# A nanobody against the small subunit of acetolactate synthase

The starting design was a nanobody of 117 residues, set against the small subunit of acetolactate synthase from Eubacteriales. All structures and outcomes described here were computed, and none has been tested by experiment.

Target sequence: MKKFTIDLFVNNRFGVLNRITGLYCKRAYNIESIQAGPTEIPGCTKIEIVSTGDDYMRTQVISQLEKLYDVRKVELLSEMDGE

Starting nanobody: QVQLVESGGGLVQSGDSLRLSCTASGRISDLSSTGWYRQAPGKRRELVADIWRNGYLNYADSVKGRFTISRDNTKDTVYLQMNSLKPEDTAVYYCNAKDYARSQQYWGKGTQVTVSS

Folding the sequences together gives this model.
């Protein structure tokens, strides 16, 4: 079980946060923290989620989030080596 | 394991256009992002443009309005159309792909683009 951090960049539309957190709730995925704030791009919100899970959970949650209509991009911060 | 092969680089004159292609050995529609970085002599590698799984496009400020990234998922190929080329665009251009779900990143070997004045 490892702690991992993802950044989601999403369209600022009604219900988007509910869909994201609902996915976590439905799958019983851990949320240690969640933080949302504006970006420099109008209409784009950054949501940062810290979770604990194994490689399977990380793979599943990122794959599912990347498919959501309002999610522009998903980045894994704490698992990827810097170049 | 995904392999990326670039093509389309070359020597051109200022103001010319060039189209780069990058073909992947796997399905690019399953990747988090695919795109292009470039590295000029004595400089750090920098993002030029990328395209994300859901179609979101991202460009460096220095190329906005001149470069266009696109993809063809049926050919597992990403393209960079480079218009109004300038000598400062001279660099090795690298194809890049990221798979955040699997914590993997892939690079091509690069293709040289040289823009003479």
């Amino acid at each position: 079980m490892k702690k991992f951090t993802i950044d989601l960049f999403v369209n600022n539309r009604f219900g988007v946060l509910n869909r994201i957190t609902g996915l976590y709730c439905k799958r019983a995925y851990n949320i240690e923290s969640i933080q949302a704030g504006p970006t420099e791009i109008p209409g784009c919100t950054k949501i940062e989620i810290v979770s604990t899970g194994d490689d399977y959970m990380r793979t599943q949650v990122i794959s599912q989030l990347e498919k959501l209509y309002d999610v522009r991009k998903v980045e894994l911060l704490s698992e990827m080596d810097g170049e | 394991q995904v392999q990326l092969v670039e093509s389309g680089g070359g020597l051109v004159q200022s103001g010319d256009s060039l189209r780069l292609s990058c073909t992947a050995s796997g399905r690019i529609s399953d990747l988090s992002s695919t795109g292009w970085y470039r590295q000029a002599p004595g400089k750090r590698r920098e993002l030029v443009a990328d395209i994300w799984r859901n179609g979101y496009l991202n460009y460096a400020d220095s190329v906005k309005g001149r470069f266009t990234i696109s993809r063809d998922n049926t050919k597992d190929t990403v393209y960079l159309q480079m218009n109004s080329l300038k000598p400062e665009d001279t660099a090795v251009y690298y194809c890049n792909a990221k798979d955040y779900a699997r914590s993997q990143q892939y690079w091509g070997k690069g293709t040289q683009v040289t823009v003479s004045s």

Residues are numbered sequentially along each chain, without an antibody numbering scheme. The binder lay across a target helix, which carried R58, T59, I62, E66 and K67, and the neighbouring strand from R72 to L76.

From CDR1, binder S32 hydrogen-bonded to target E66, which also formed a salt bridge with binder R53. The CDR2 residues W52, N54 and Y56 covered the strand. In CDR3, Y100 lay against target E75, L76 and M80, while A101 and R102 met the helix around T59.

## The strand backbone and the CDR3 loop

Round 1 tested N54S. The binder's asparagine had rested against target R72 and hydrogen-bonded to the backbone of V71. The variant ranked better and became the best design so far. Serine still touched R72 but now bonded to that residue's backbone, suggesting that a shorter polar side chain fitted the strand more comfortably.

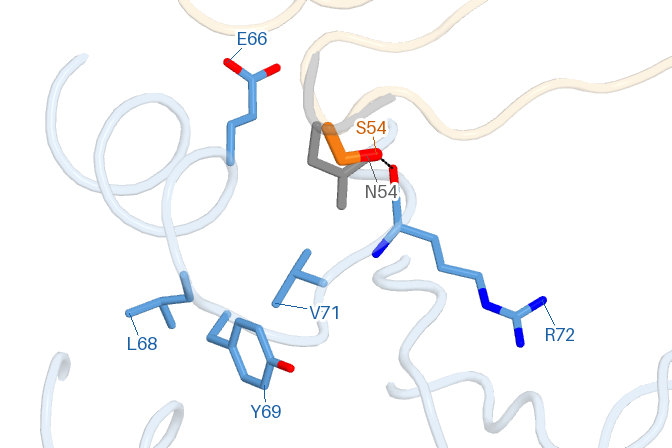
N54S near target V71 and R72, with the old side chain gray, the new one orange and target residues blue. The close-ups each come from a single predicted structure, whose polar contacts are dashed; the text follows the consensus of the predictions, so the two can differ.

Round 2 combined R102W/S103E. Binder R102 had lain against target T59, and S103 had grazed R58 and L76. Predicted affinity fell sharply, and the pair was dropped. The complex could no longer be modelled reliably, so neither the bulky ring nor the new negative charge could be singled out.

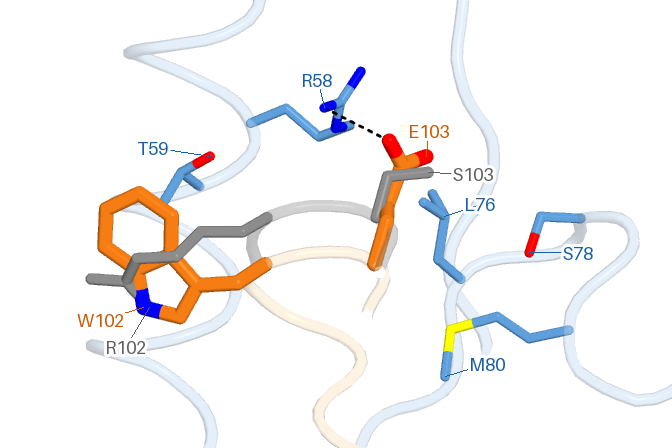
R102W/S103E with target R58, T59 and L76.

In round 3, S103A alone removed the hydroxyl from the serine that skimmed target R58 and L76. This was predicted to strengthen binding and was kept alongside S54. Alanine made only faint contact with R58, L76 and E79, so the contacts offered little explanation for the gain.

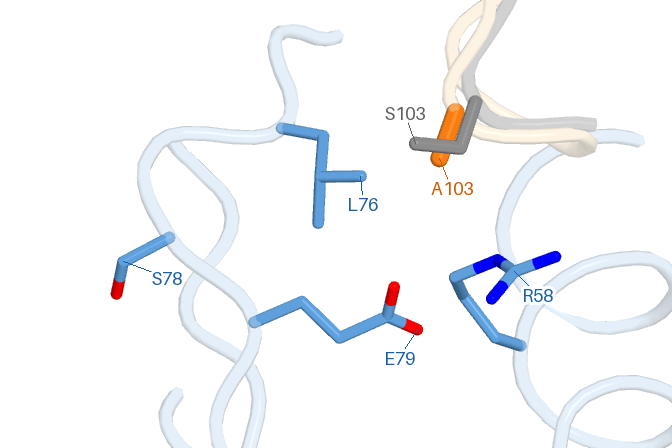
S103A beside target R58, L76 and E79.

Round 4 enlarged that lightly touching alanine with A103L. The modelled interaction got weaker, and alanine stayed. Leucine did fit against target R58 and L76, but binder R102 lost T59, while binder K98 and Q105 reached target M80. Accommodating leucine may have shifted CDR3 at a cost that outweighed the added contact.

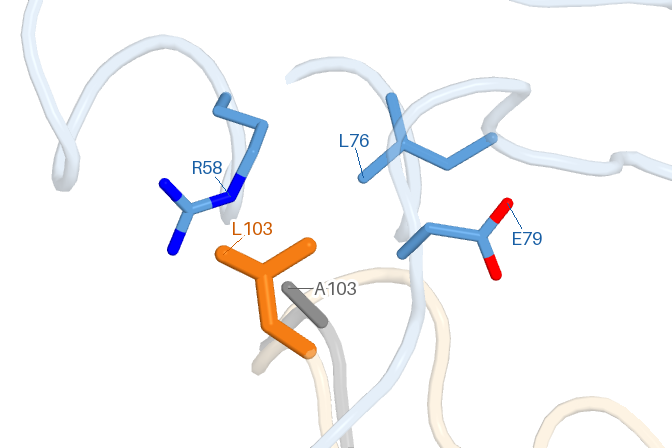
A103L with target R58, L76 and E79.

## Between the helix and the strand

Round 5 introduced S54Y, replacing the serine bonded to the backbone of target R72. The design was predicted to bind far worse and was set aside. Tyrosine lay against target E66 and K67 instead, the backbone bond was gone, and binder R53 no longer pressed against E66. The ring was probably too large for the serine's place, and new contacts elsewhere did not compensate.

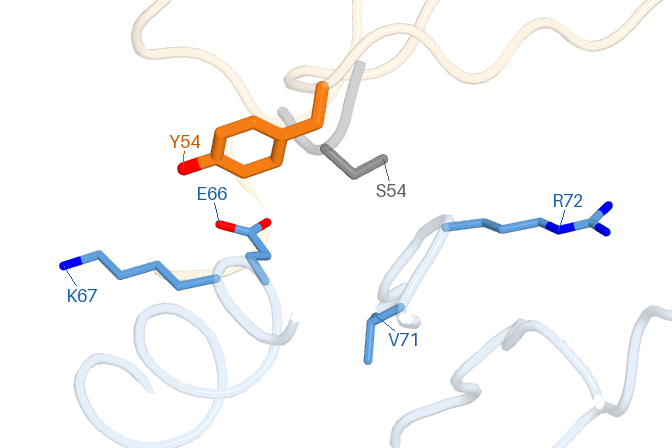
S54Y among target E66, K67, V71 and R72.

Round 6 replaced two binder tyrosines through Y56I/Y100K. Y56 had covered target R72 and K73, with a hydrogen bond to R72, and Y100 had rested on E75 and L76. The pair ranked far worse and was discarded. No dependable binding arrangement emerged. Removing both rings may have stripped too much support from the strand, though their separate shares remained unknown.

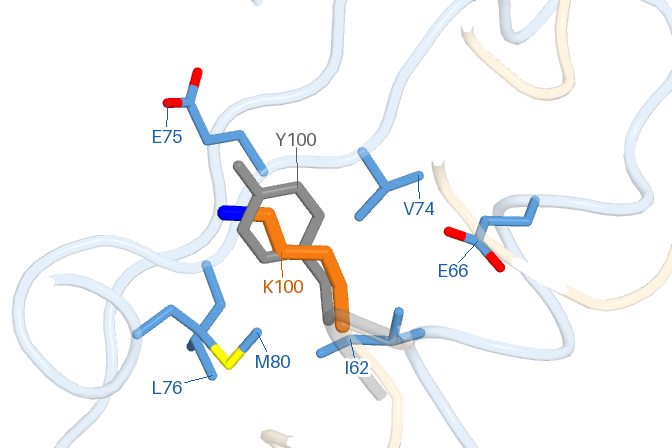
Y100K, one change of the pair, near target E75 and L76.

In round 7, R102H exchanged the arginine that leaned on target T59. Predicted affinity was essentially unchanged, and arginine was retained. Histidine touched T59 as well, so this contact apparently needed neither the full length of arginine nor its permanent charge.

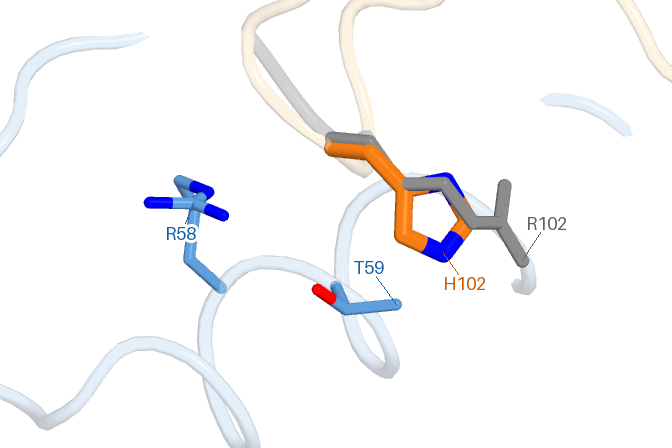
R102H beside target R58 and T59.

Round 8 tried S54V, again in place of the hydroxyl bonded to target R72. The change was predicted to weaken binding and was not adopted. Valine only brushed target E66, L68, Y69, V71 and R72, and its side chain could not hydrogen-bond. Taken with asparagine and tyrosine, it suggested that this site preferred a residue both small and polar.

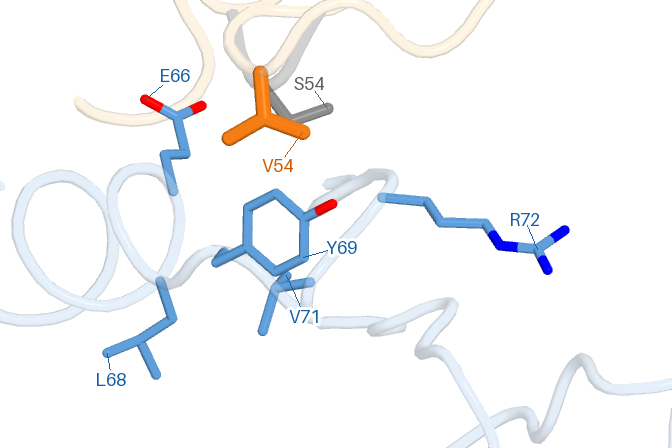
S54V surrounded by target E66, L68, Y69, V71 and R72.

## The strand's side chains and the pocket by L76

Round 9 paired W52L/A103L. The binder's tryptophan had spanned target K73 and E75, while the alanine had scarcely reached R58, L76 and E79. The modelled interaction became much weaker, and both changes were rejected. The binder's placement was now uncertain. A103L alone had cost less, so losing the broad tryptophan ring probably added to the damage, although W52L was never tested separately.

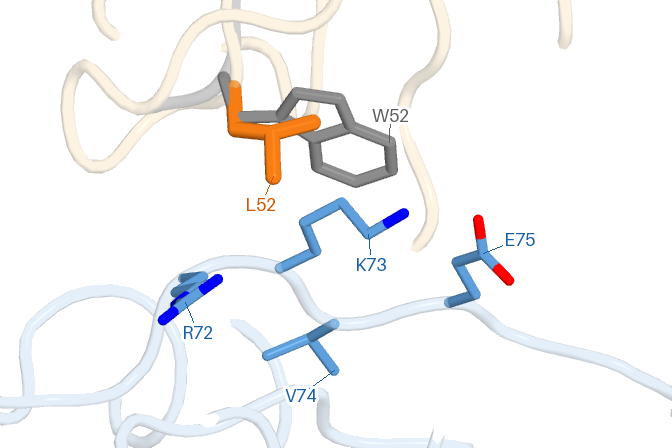
W52L, with the variant laid onto the earlier design's pose, near target K73 and E75.

Round 10 brought N58E/A103I. Binder N58 had been in marginal contact with target K73, as had A103 with target R58, L76 and E79. Predicted affinity rose, and both changes joined S54 in the best design so far. Binder E58 lay along K73 and formed a salt bridge with it, while I103 settled against target R58 and L76. Unlike leucine, isoleucine left the contact between binder R102 and target T59 intact. Charge pairing and a closer nonpolar fit were both plausible contributors, but this round could not separate them.

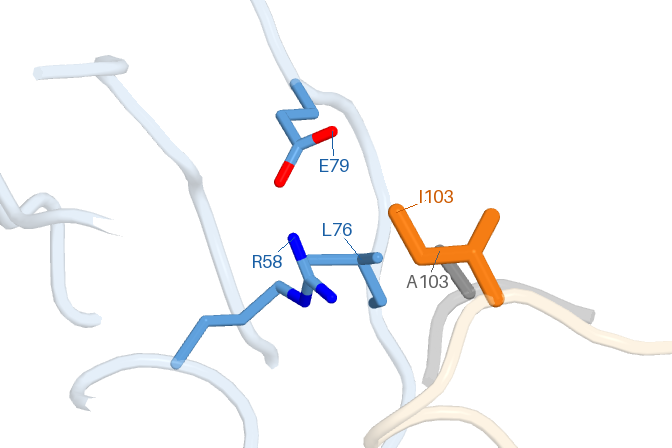
A103I, one change of the pair, with target R58, L76 and E79.

In round 11, Y56E put an acid where the binder's tyrosine had covered target R72 and K73. The variant ranked worse, so Y56 remained. Glutamate touched both residues and even gained a salt bridge to R72. A flat ring against these long side chains was apparently worth more than an ion pair, which must repay the cost of shedding water.

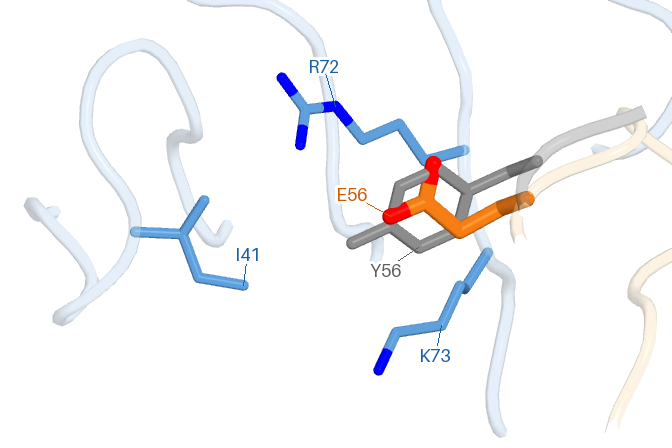
Y56E near target I41, R72 and K73.

Round 12 made I103N, altering the binder residue that sat against target R58 and L76. The design ranked about the same, and isoleucine was kept. Asparagine gave up R58, held L76 and hydrogen-bonded to target E79. The polar bond may have offset the lost contact, suggesting that this position did not require a hydrophobic residue.

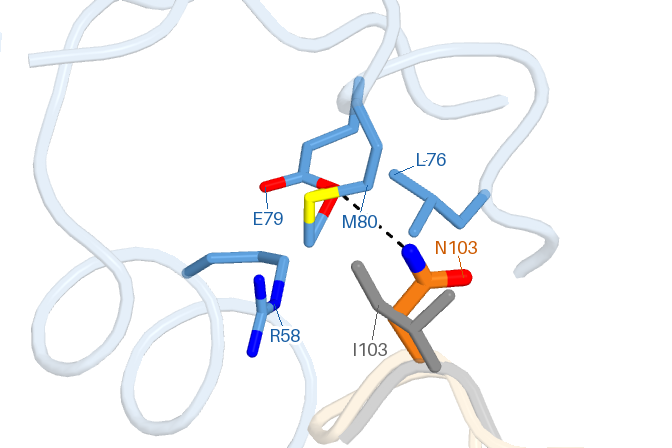
I103N with target R58, L76, E79 and M80.

## Aromatic contacts along the strand

Round 13 joined Y100W/R102T, at the binder's contacts with target E75 and L76 and with T59, respectively. The pair was predicted to bind worse and went no further. Tryptophan kept the tyrosine's partners, whereas threonine only skimmed target R58 and T59. A looser hold on the helix could have explained the decline, but so could the larger ring.

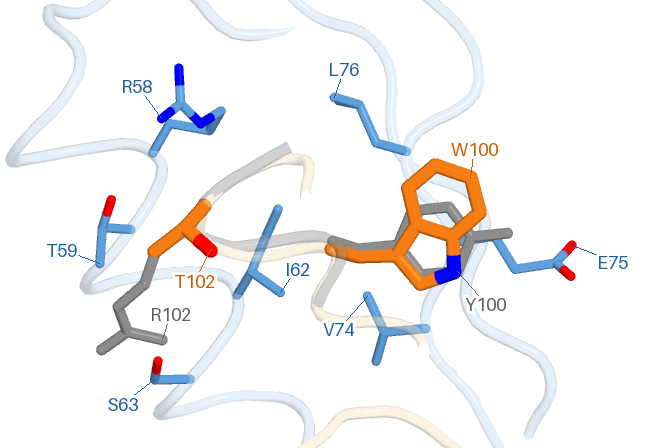
Y100W/R102T with target R58, T59, I62, E75 and L76.

Round 14 applied Y56S to the tyrosine lying over target R72 and K73. Predicted affinity fell, and tyrosine again stayed. Serine touched R72 but no longer reached K73. Since glutamate had reached both and also lost ground, the ring's broad surface seemed the likeliest advantage.

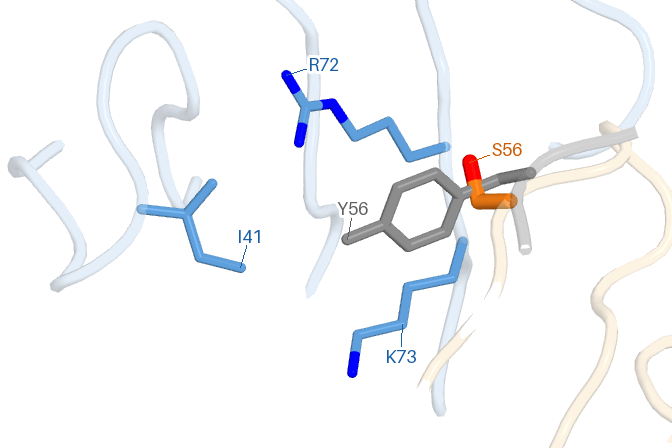
Y56S near target I41, R72 and K73.

In round 15, Y100V removed the ring from the binder residue facing target E75 and L76. The modelled interaction held roughly steady, and the change was not carried forward. Valine kept both contacts and added target I62, although binder W52 lost E75 and binder R53 lost its salt bridge to E66. These shifts may have balanced, and an aromatic ring appeared dispensable here.

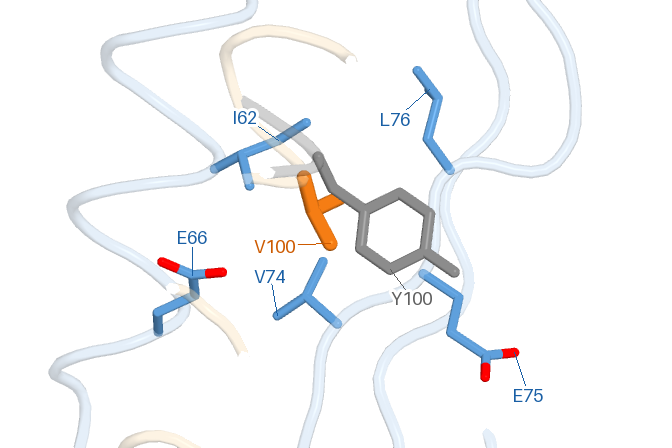
Y100V among target I62, E66, V74, E75 and L76.

Round 16 tested Y100F, taking only the hydroxyl from the same tyrosine beside target E75 and L76. The ranking hardly moved, leaving Y100 in place. Phenylalanine made the same contacts, which implied, as valine had, that nonpolar surface mattered more than the hydroxyl.

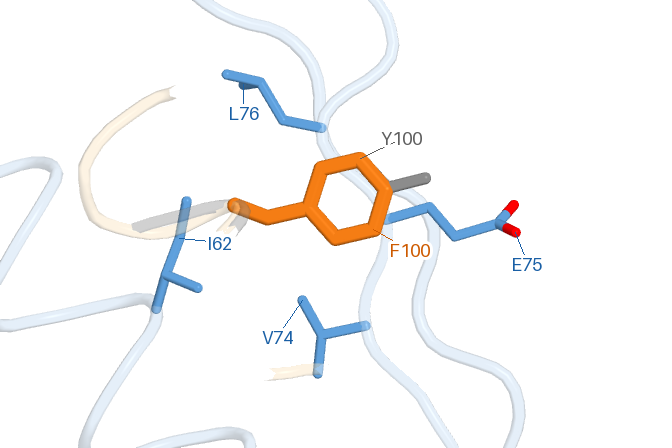
Y100F with target I62, V74, E75 and L76.

## CDR1 and the helix

Round 17 made S32G at the binder serine that hydrogen-bonded to target E66. This was predicted to weaken binding greatly, and serine was retained. Glycine had no lasting contact with the target, and further away binder E58 loosened against K73 while binder R102 lost T59. The hydroxyl probably helped position the whole binder, though glycine's flexibility may also have unsettled the loop.

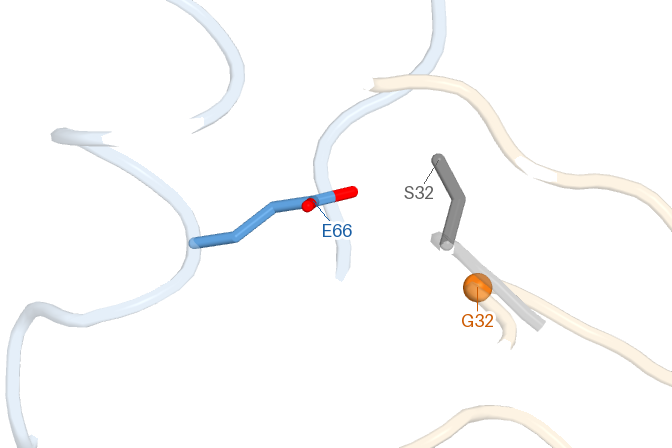
S32G beside target E66.

## What the target favored

The best design overall was the one from round 10, carrying N54S/N58E/S103I relative to the start. It ranked far better than the starting nanobody, and its interface was predicted with confidence.

Final nanobody: QVQLVESGGGLVQSGDSLRLSCTASGRISDLSSTGWYRQAPGKRRELVADIWRSGYLEYADSVKGRFTISRDNTKDTVYLQMNSLKPEDTAVYYCNAKDYARIQQYWGKGTQVTVSS

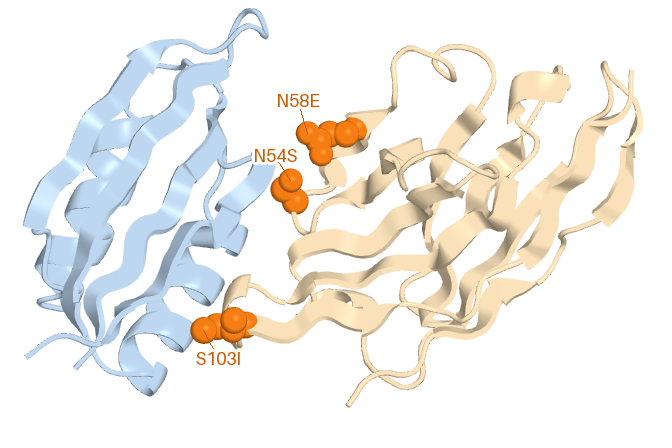
The whole final complex, with the target pale blue, the binder pale orange and side chains that differ from the start as orange spheres.

The predictions favored small hydroxyl side chains at two binder positions: S32 for target E66, and S54 for the backbone of R72. They also favored aromatic cover of the strand, shown directly for Y56 over R72 and K73 and less directly for W52 over K73 and E75. An acid at binder position 58 complemented K73, although its benefit was seen only together with I103. Binder R53 and A101, never varied, held the helix through a salt bridge and backbone hydrogen bonds, respectively.

CDR3 allowed more freedom. Tyrosine, phenylalanine and valine served similarly at position 100, as did arginine and histidine at 102, and isoleucine and asparagine at 103. The predictions argued against glycine at 32, tyrosine or valine at 54, leucine at 103, and trading the ring at 56 for serine or glutamate, even when that trade gained a salt bridge.